# Redesigning a minibinder loop and two helices against an HNH endonuclease motif protein

The target is the HNH endonuclease signature motif containing protein from Eubacteriales.

Target sequence: MPQRVERPCRAHLCPNTTSNKNGYCDEHQALAVERRGSAYHRGYDKQWAKFRIRYLREHPLCVDCLDKPLPGEPVQPATEIHHIQKLRDRPDLKYHPDNLMALCHKHHSIRTARGE

Starting binder sequence: GPPPRFRITKADMPAVARKIAEYFIKRPERLEGFLEQMREMLVEDGDPDVLSSEEQDEFLEAIRELVRAA

Modelled complex:
């Protein structure tokens, strides 16, 4: 069976070589973990983007426009998803329907500006 | 930031039109204001997964027909 060949460490400007499977020398294993976490976040962004499109097609009207219609202002299409419990506080509710509101850009900005 | 956009495919058009029309059946006087906003937010054509300009017009008219027929 072929032995794993020593190769340059993948870390930028690193002079070391490595036979580690991930291509990072022992000194840069923490960077390998960090890069893996970045790839993980990219996967979430892709999944969220697909979900967002589907959710807004299912909820095409801004909820705040419906609940508080202003005189002379039209109901707006929903173009944003608002998390009732912030994603930072409750990441487990990211996709939970009871934690989501479909909002137009204006109402989403209003809620964001008041710290929601 | 970029202007808000509403994305819809040809396959989704009938279901989305019904969801919108359901709200405006009871409030038909508010429909045209909404349709004006929707038209300005629809994603421009050139992407095979989104509506062409003609299909956008058909989408908006389908909503009108659903509200009118109710």
């Amino acid at each position: 069976m072929p032995q794993r060949v020593e190769r340059p460490c993948r870390a930028h400007l690193c002079p070391n070589t490595t036979s580690n499977k991930n291509g990072y020398c022992d000194e840069h294993q923490a960077l390998a973990v960090e890069r893996r976490g970045s790839a993980y976040h990219r996967g979430y962004d892709k999944q969220w983007a697909k979900f967002r499109i589907r959710y807004l097609r299912e909820h095409p009207l801004c909820v705040d426009c419906l609940d508080k219609p202003l005189p002379g202002e039209p109901v707006q299409p929903a173009t944003e998803i608002h998390h009732i419990q912030k994603l930072r506080d409750r990441p487990d509710l990211k996709y939970h329907p009871d934690n989501l509101m479909a909002l137009c850009h204006k109402h989403h900005s209003i809620r964001t500006a008041r710290g929601e | 930031g970029p202007p808000p956009r509403f994305r819809i495919t040809k396959a989704d058009m009938p279901a989305v039109a019904r969801k919108i029309a359901e709200y405006f059946i009871k409030r038909p006087e508010r429909l045209e204001g909404f349709l004006e906003q929707m038209r300005e937010m629809l994603v421009e054509d050139g992407d095979p997964d989104v509506l062409s300009s003609e299909e956008q017009d058909e989408f908006l008219e389908a909503i009108r027909e659903l509200v009118r027929a109710a």

Every structure and every binding outcome below is computed, not measured, so any of them could turn out to be wrong.

## Trial 1: D12M, V16Q, K26E, R30S

Computationally, the binder carrying D12M, V16Q, K26E and R30S binds far less favorably than the incumbent, here the starting design. Nothing is carried forward. In the incumbent, Asp12 and Val16 sit on the binder's first helix. Asp12 forms a salt bridge with the target's Arg57, and Val16 rests against Arg57 and Pro60. Lys26 has no steady contact, and Arg30, on the second helix, only grazes the target's Pro69, Glu73 and Val75. The variant's placement is too uncertain to read new contacts from. A plausible factor is that Met12 has no charge to offer Arg57, though four substitutions arrive together and none can be singled out.

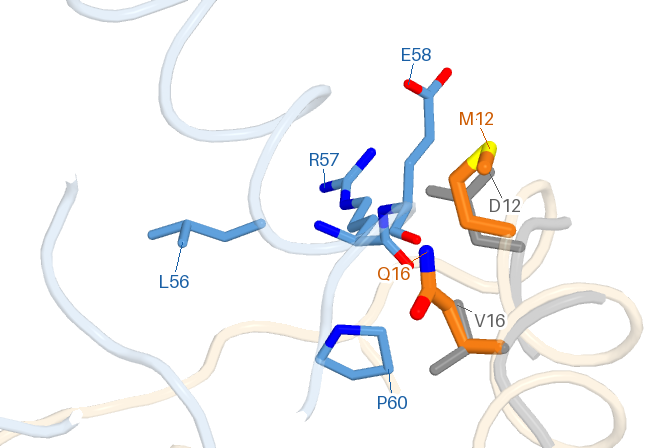
D12M and V16Q near the target's Leu56, Arg57, Glu58 and Pro60 (blue), with old side chains gray, new ones orange, and the variant laid onto the earlier design's pose. In every panel, a dashed line is a polar contact in that particular model; some don't hold up in repeat predictions, and the text doesn't count them.

## Trial 2: P4H, R7Y, Q37E, E44K

Against the target, the P4H, R7Y, Q37E, E44K form is predicted to perform better than the incumbent, and it becomes the new one. All four substitutions are carried forward. In the binder's N-terminal loop, Pro4 leans on the target's Thr79 and His105; His4 gives up Thr79 but hydrogen-bonds to His105 as well as packing on it. Tyr7 stays against Ile53, as Arg7 did, and its backbone now hydrogen-bonds to Arg57. On helix 2, Glu37 keeps what Gln37 had: packing on Pro74 and Gln76 and a hydrogen bond to Gln76. Residue 44 touches nothing steadily in either form. The new polar contact at His4 may help, since proline's side chain cannot hydrogen-bond, but the trial doesn't separate the four.

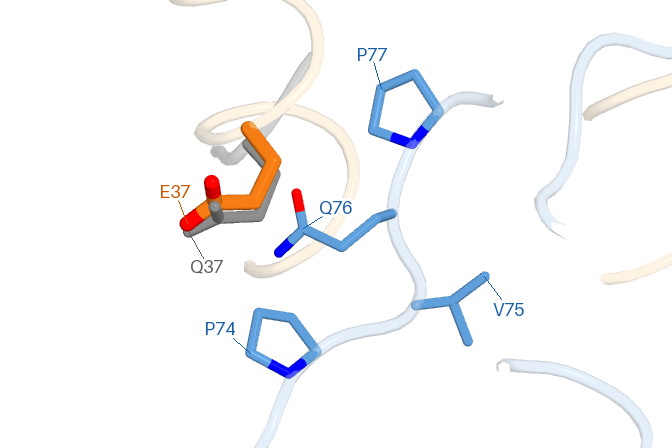
Q37E beside the target's Pro74, Val75, Gln76 and Pro77.

## Trial 3: P3N, R5S, F6L, T9W

Predicted scoring of P3N, R5S, F6L and T9W against the target places the design far below the incumbent, which stays as it is. All four positions are in the N-terminal loop. Phe6 sits against the target's Leu56 and Pro60, while Leu6 moves over to Pro77 and Thr79. Arg5 loses its backbone hydrogen bond to Arg52, and Ser5 makes only light contact with Thr79. Trp9 gains packing on Ile53, where Thr9 merely brushed Arg57, but Tyr7 loses that same isoleucine and His4 loses His105. Residue 3 has no steady contact before or after. Losing the aromatic ring at position 6 may be part of the problem, though the bundle hides its share.

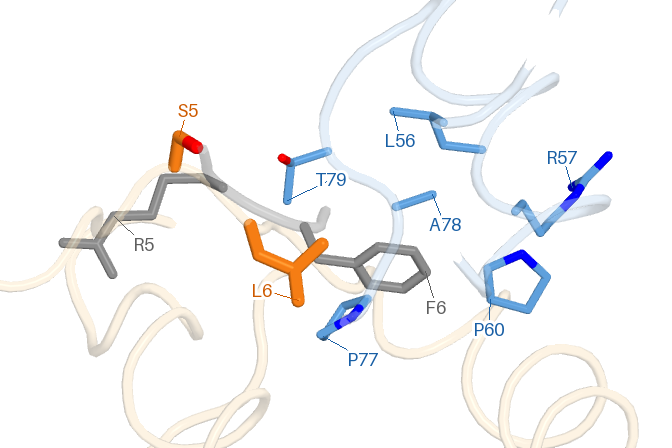
F6L and R5S near the target's Leu56, Arg57, Pro60, Pro77, Ala78 and Thr79.

## Trial 4: F6Y, V16M, R30E, F34M

Computationally, the binder carrying F6Y, V16M, R30E and F34M binds far less favorably than the incumbent, so none of these is kept. The incumbent has Phe6 on the target's Leu56 and Pro60, and Val16 on Arg57 and Pro60. On helix 2, Arg30's side chain hydrogen-bonds to the backbone of Glu73, and Phe34 covers Leu61, Val75, Gln76 and Pro77. The variant doesn't settle into a reliable placement, so its own contacts can't be read. One likely contributor is the loss of Phe34's aromatic ring from a mostly nonpolar patch, but that remains a guess among four changes.

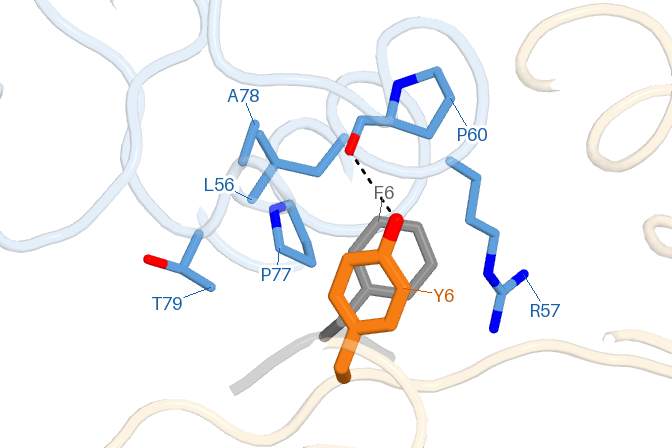
F6Y near the target's Leu56, Arg57, Pro60, Pro77, Ala78 and Thr79.

## Trial 5: R5Q, F6Q, K19R, Y23K

Against the target, the R5Q, F6Q, K19R, Y23K form is predicted to perform far worse than the incumbent, which remains in place. Two loop residues and two on helix 1 change. Before the change, Arg5 offers a backbone hydrogen bond to the target's Arg52, Phe6 packs on Leu56 and Pro60, Lys19 lies along Glu58 and Pro60, and Tyr23 rests on Leu61 and Leu66. Afterward the predicted placement is too unsure to assign contacts. Gln6 and Lys23 both put polar groups where the target presents nonpolar side chains, which plausibly hurts. The trial can't say which matters more, or what R5Q and K19R do alone.

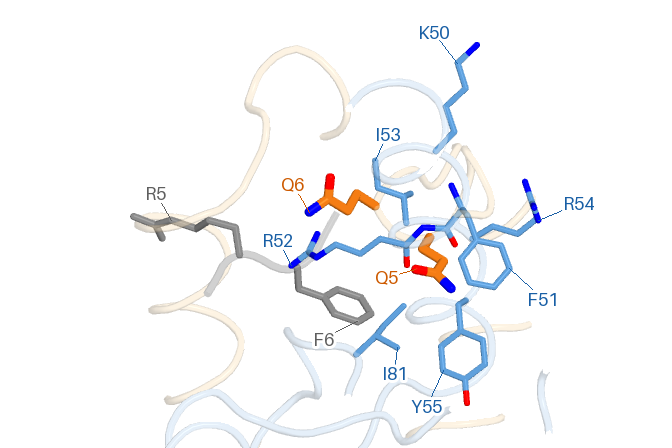
F6Q and R5Q, with the target's Lys50, Phe51, Arg52, Ile53, Arg54, Tyr55 and Ile81 drawn and the variant laid onto the earlier design's pose.

## Trial 6: P3A, F6I

Predicted scoring of P3A and F6I against the target places the pair below the incumbent, which stays. This is a cleaner test of position 6, because residue 3 has no steady target contact as either proline or alanine. Ile6 leaves the target's Leu56 and Pro60 for Pro77 and Thr79, the same move Leu6 makes. Farther away, Phe24 on helix 1 loses Val75, and Glu37 on helix 2 loses its hydrogen bond to Gln76. F6I is the likelier cause, suggesting that a nonpolar side chain without a ring is not enough here.

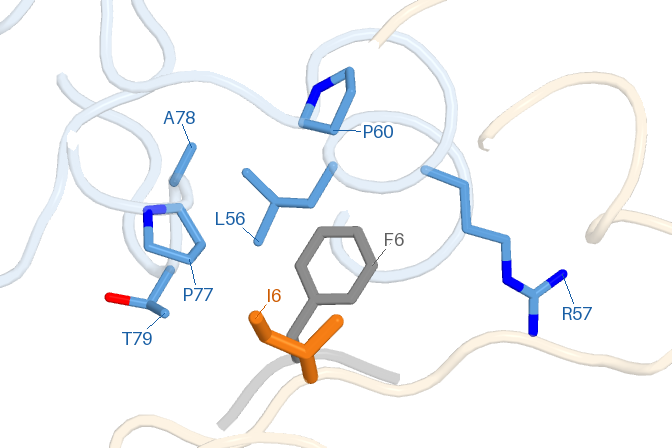
F6I near the target's Leu56, Arg57, Pro60, Pro77, Ala78 and Thr79.

## Trial 7: D12H, V16H, K19A, E37I

Computationally, the binder carrying D12H, V16H, K19A and E37I binds far less favorably than the incumbent, and none of the four is carried forward. Three of them fall on helix 1, where Asp12 pairs with the target's Arg57, Val16 packs on Arg57 and Pro60, and Lys19 packs on Glu58 and Pro60. The fourth, on helix 2, replaces Glu37, which touches Pro74 and hydrogen-bonds to Gln76. No trustworthy placement emerges for the variant. Ile37 cannot hydrogen-bond to Gln76 through its side chain, and His12 lacks aspartate's negative charge; either could contribute.

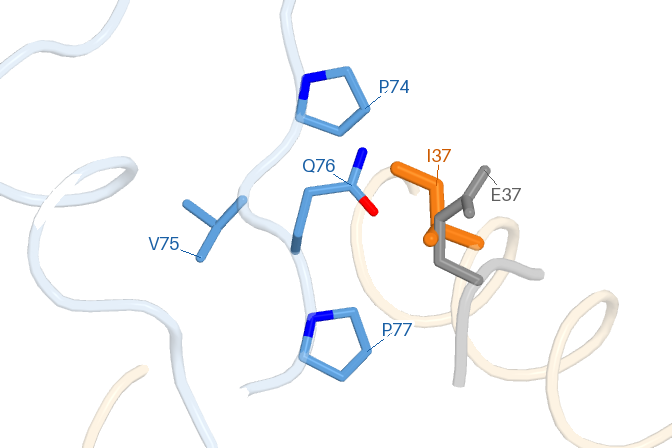
E37I beside the target's Pro74, Val75, Gln76 and Pro77.

## Trial 8: H4F, R5L, V16A, F24H

Against the target, the H4F, R5L, V16A, F24H form is predicted to perform far worse than the incumbent, which is unchanged. In the loop, His4 hydrogen-bonds to and packs on the target's His105, while Arg5 uses its backbone to bond with Arg52. On helix 1, Val16 covers Arg57 and Pro60, and Phe24 packs on Val75. The new contacts can't be resolved with any certainty. Phe4 keeps an aromatic ring but loses histidine's ability to hydrogen-bond, a possible reason for part of the drop.

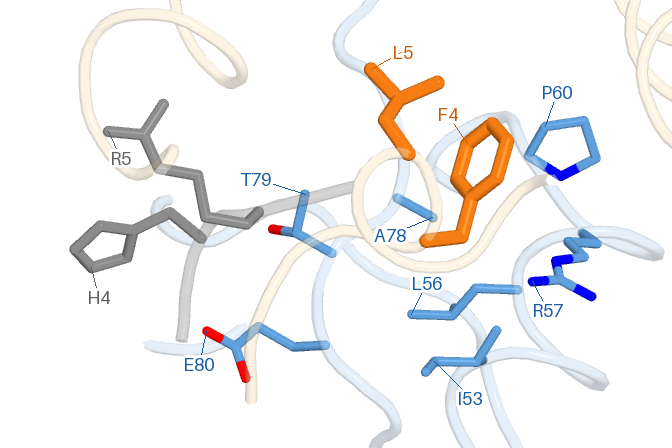
H4F and R5L near the target's Ile53, Leu56, Arg57, Pro60, Ala78, Thr79 and Glu80, with the variant laid onto the earlier design's pose.

## Trial 9: V16I, K19R, F34M, M38W

Predicted scoring of V16I, K19R, F34M and M38W against the target places the design far below the incumbent, so the incumbent holds. Val16 and Lys19 line helix 1 along the target's Arg57, Glu58 and Pro60. Phe34 and Met38 are on helix 2, with Phe34 spanning Leu61, Val75, Gln76 and Pro77, and Met38 resting on Pro77. Again the variant has no dependable placement, so the contacts explain little. F34M also appears in trial 4, which makes the missing ring a reasonable suspect, but Trp38's bulk could matter too.

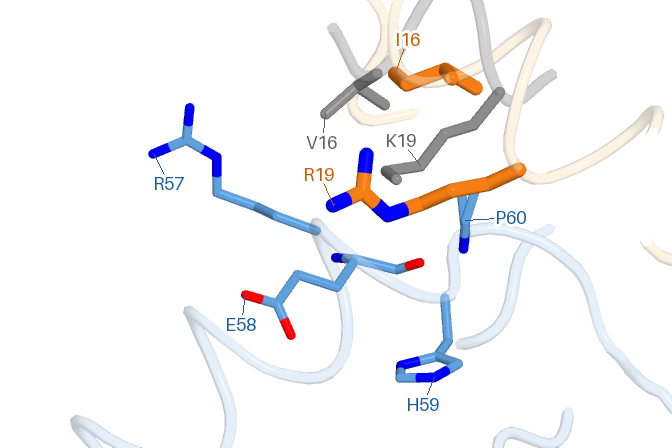
K19R and V16I near the target's Arg57, Glu58, His59 and Pro60.

## Trial 10: R5Q, Y7A

Computationally, the binder carrying R5Q and Y7A binds comparably to the incumbent, which is retained, so Arg5 and Tyr7 stay. Both residues are in the N-terminal loop. Gln5 loses the backbone hydrogen bond to the target's Arg52 and only skims Arg52 and Thr79. Ala7 still packs on Ile53 and still makes its backbone hydrogen bond to Arg57. That bond doesn't need tyrosine's side chain, which may be why so much smaller a residue is tolerated. Two small opposing effects could also cancel.

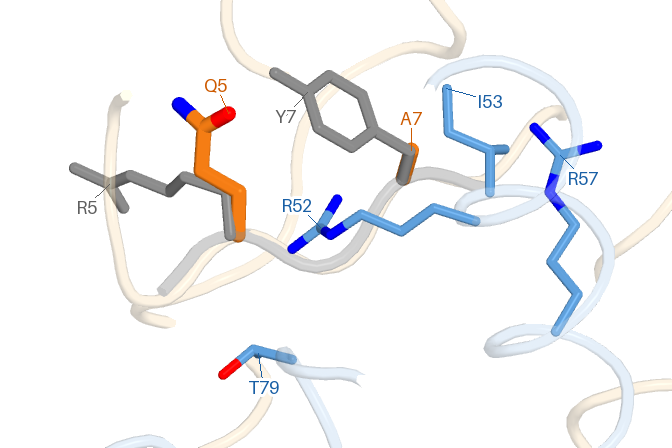
Y7A and R5Q near the target's Arg52, Ile53, Arg57 and Thr79.

## Trial 11: D12W, Y23F, R30K, F34G

Against the target, the D12W, Y23F, R30K, F34G form is predicted to perform far worse than the incumbent, and nothing is kept. On helix 1, Asp12 holds the salt bridge to the target's Arg57, and Tyr23 packs on Leu61 and Leu66. On helix 2, Arg30's side chain bonds to Glu73's backbone, and Phe34 covers Leu61 through Pro77. The variant's placement is unreliable. Gly34 has no side chain to cover that patch, and Trp12 has no negative charge, so both are plausible culprits. Y23F and R30K are milder changes whose effects stay hidden.

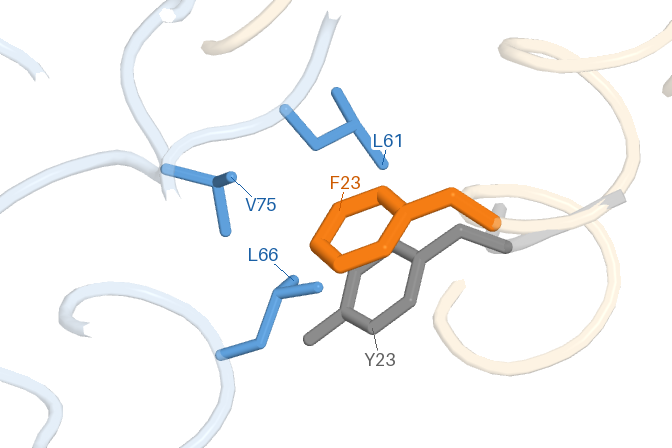
Y23F near the target's Leu61, Leu66 and Val75, with the variant laid onto the earlier design's pose.

## Trial 12: I8V, I20L

Predicted scoring of I8V and I20L against the target places the pair far below the incumbent, which stays. Both swaps keep a nonpolar side chain. Ile8, in the loop, only grazes the target's Arg57; Ile20, on helix 1, packs on Pro60 and Leu61. The variant has no reliable placement, and the contacts don't explain so large a drop. Side-chain shape may matter at position 20, but this trial alone can't show it.

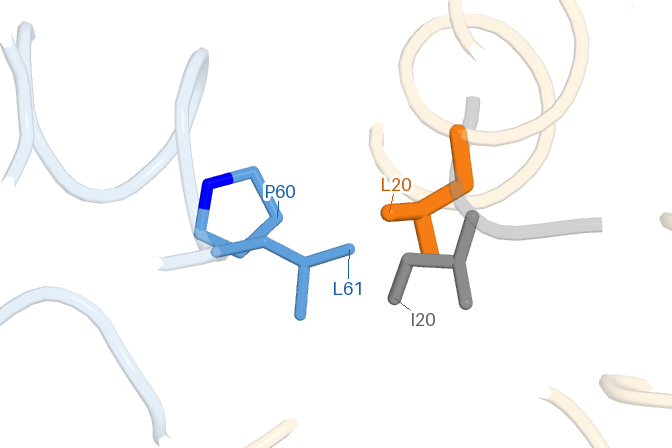
I20L beside the target's Pro60 and Leu61.

## Trial 13: F34Q, E37D

Computationally, the binder carrying F34Q and E37D binds far less favorably than the incumbent, so Phe34 and Glu37 remain. Gln34's side chain hydrogen-bonds to the backbone of the target's Val75 and packs there, but the contacts with Leu61, Gln76 and Pro77 are gone. The shorter Asp37 just grazes Pro74 and loses Gln76. The whole binder shifts: Phe6 trades Leu56 and Pro60 for Leu61, Gln76 and Pro77, and His4 loses its hydrogen bond to His105. One polar bond probably doesn't repay the lost nonpolar coverage, though E37D may share the blame.

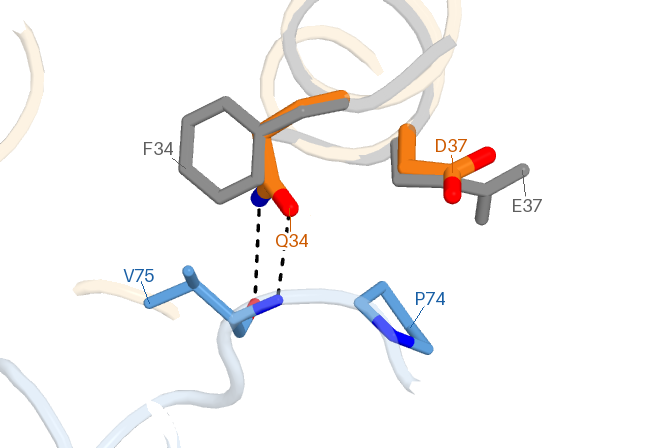
F34Q and E37D near the target's Pro74 and Val75, with the old binder laid onto the new pose.

## Trial 14: T9R, I20L

Against the target, the T9R, I20L form is predicted to perform far worse than the incumbent, which is unchanged. Leu20 packs on the target's Pro60 and Leu61 just as Ile20 does, so its listed contacts don't account for the result. Thr9, in the loop, lightly touches Arg57; Arg9 lightly touches Ile53 instead. Phe24 also loses Val75. Arg9 may be unwelcome because it adds positive charge to a region that already contains Arg57. I20L is common to this trial and trial 12, so it stays under suspicion too.

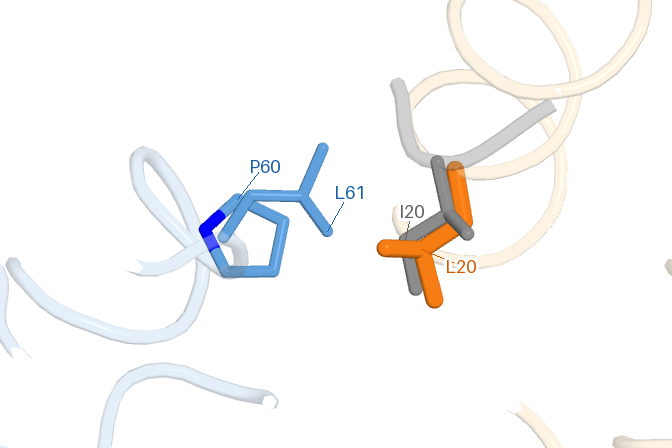
I20L beside the target's Pro60 and Leu61.

## Trial 15: H4R, F6W

Predicted scoring of H4R and F6W against the target places the pair below the incumbent, so His4 and Phe6 stay. Arg4 gains a salt bridge with the target's Glu80 and packs on Thr79 and Glu80, but it gives up His105 and lies close to Arg52. Trp6 keeps Pro60, swaps Leu56 for Arg57, and hydrogen-bonds through its side chain to Ala78's backbone. Glu37 loses its hydrogen bond to Gln76. Repulsion between Arg4 and Arg52 may offset the new salt bridge, but F6W is not separated from it.

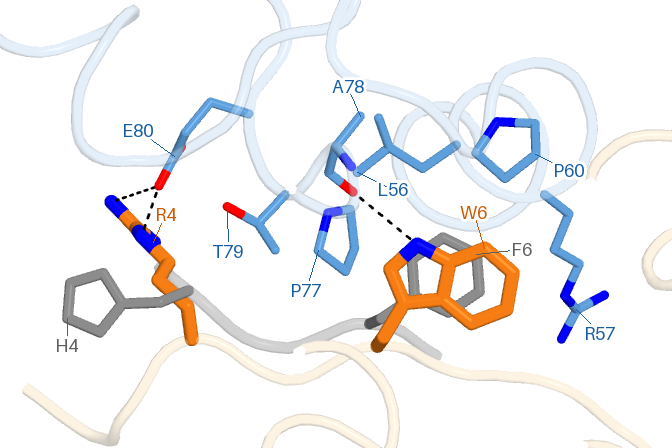
F6W and H4R near the target's Leu56, Arg57, Pro60, Pro77, Ala78, Thr79 and Glu80.

## Trial 16: K19R, M41A

Computationally, the binder carrying K19R and M41A binds more favorably than the incumbent and replaces it, with both substitutions carried forward. On helix 1, Arg19 keeps Lys19's packing on the target's Glu58 and Pro60, and its side chain adds a hydrogen bond to Arg57's backbone. On helix 2, Ala41 still packs on Pro77 but gives up Met41's contact with Thr79. The added bond at Arg19 is the likelier source of the gain, since Ala41 only loses contact, but the two are not tested apart.

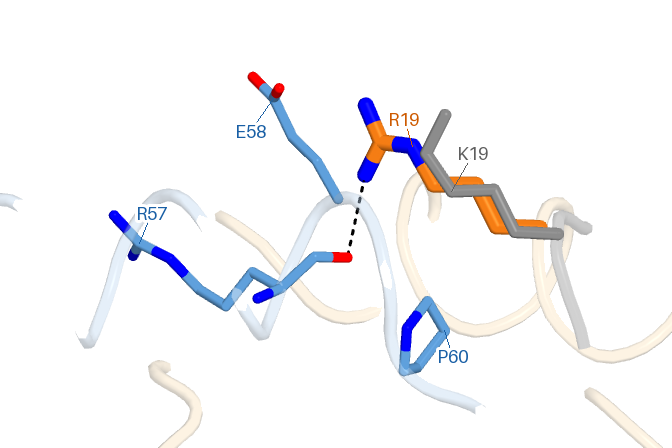
K19R near the target's Arg57, Glu58 and Pro60.

## The final design

The overall best is the trial 16 design, carrying P4H, R7Y, K19R, Q37E, M41A and E44K. It is predicted to bind far better than the starting binder.

Final binder sequence: GPPHRFYITKADMPAVARRIAEYFIKRPERLEGFLEEMREALVKDGDPDVLSSEEQDEFLEAIRELVRAA

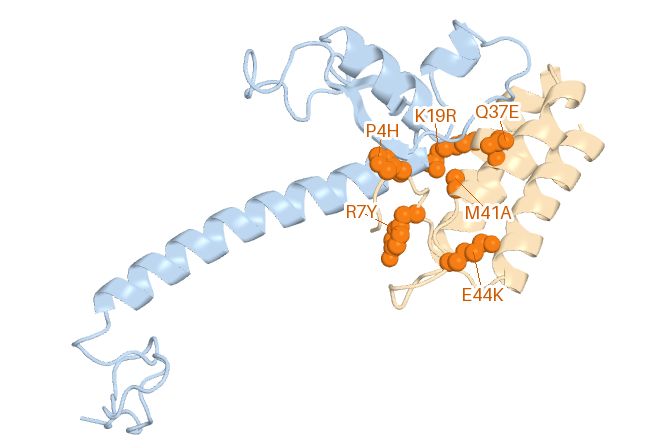
The whole final complex, with the target pale blue, the binder pale orange, and the side chains that differ from the start shown as orange spheres.

## What this target wants from a binder

The predictions favor an aromatic, nonpolar anchor at each end of the interface. Phe6 belongs against the target's Leu56 and Pro60: leucine, isoleucine, tyrosine, glutamine and tryptophan all fare worse there, with isoleucine the cleanest case. Phe34 belongs over Leu61, Val75, Gln76 and Pro77, and every design with methionine, glycine or glutamine there falls far behind, always alongside other changes.

Between them, helix 1 favors a negative charge at position 12 facing the target's Arg57, a valine at 16, an isoleucine at 20 and a tyrosine at 23. Substitutions at these positions appear only in losing bundles, so the case for each is suggestive. Position 19 suits a long, positively charged side chain beside Glu58, and arginine looks best in the final setting.

At the edges, His4 suits the patch around His105, and Glu37 suits Gln76, where glutamine makes the same contacts. Positions 5 and 7 look more forgiving, at least when changed together to glutamine and alanine, and alanine is acceptable at 41.

What to avoid, on these predictions, is polar or ringless side chains in the two phenylalanine spots, loss of the charge at Asp12, and extra positive charge in the loop near the target's Arg52 and Arg57.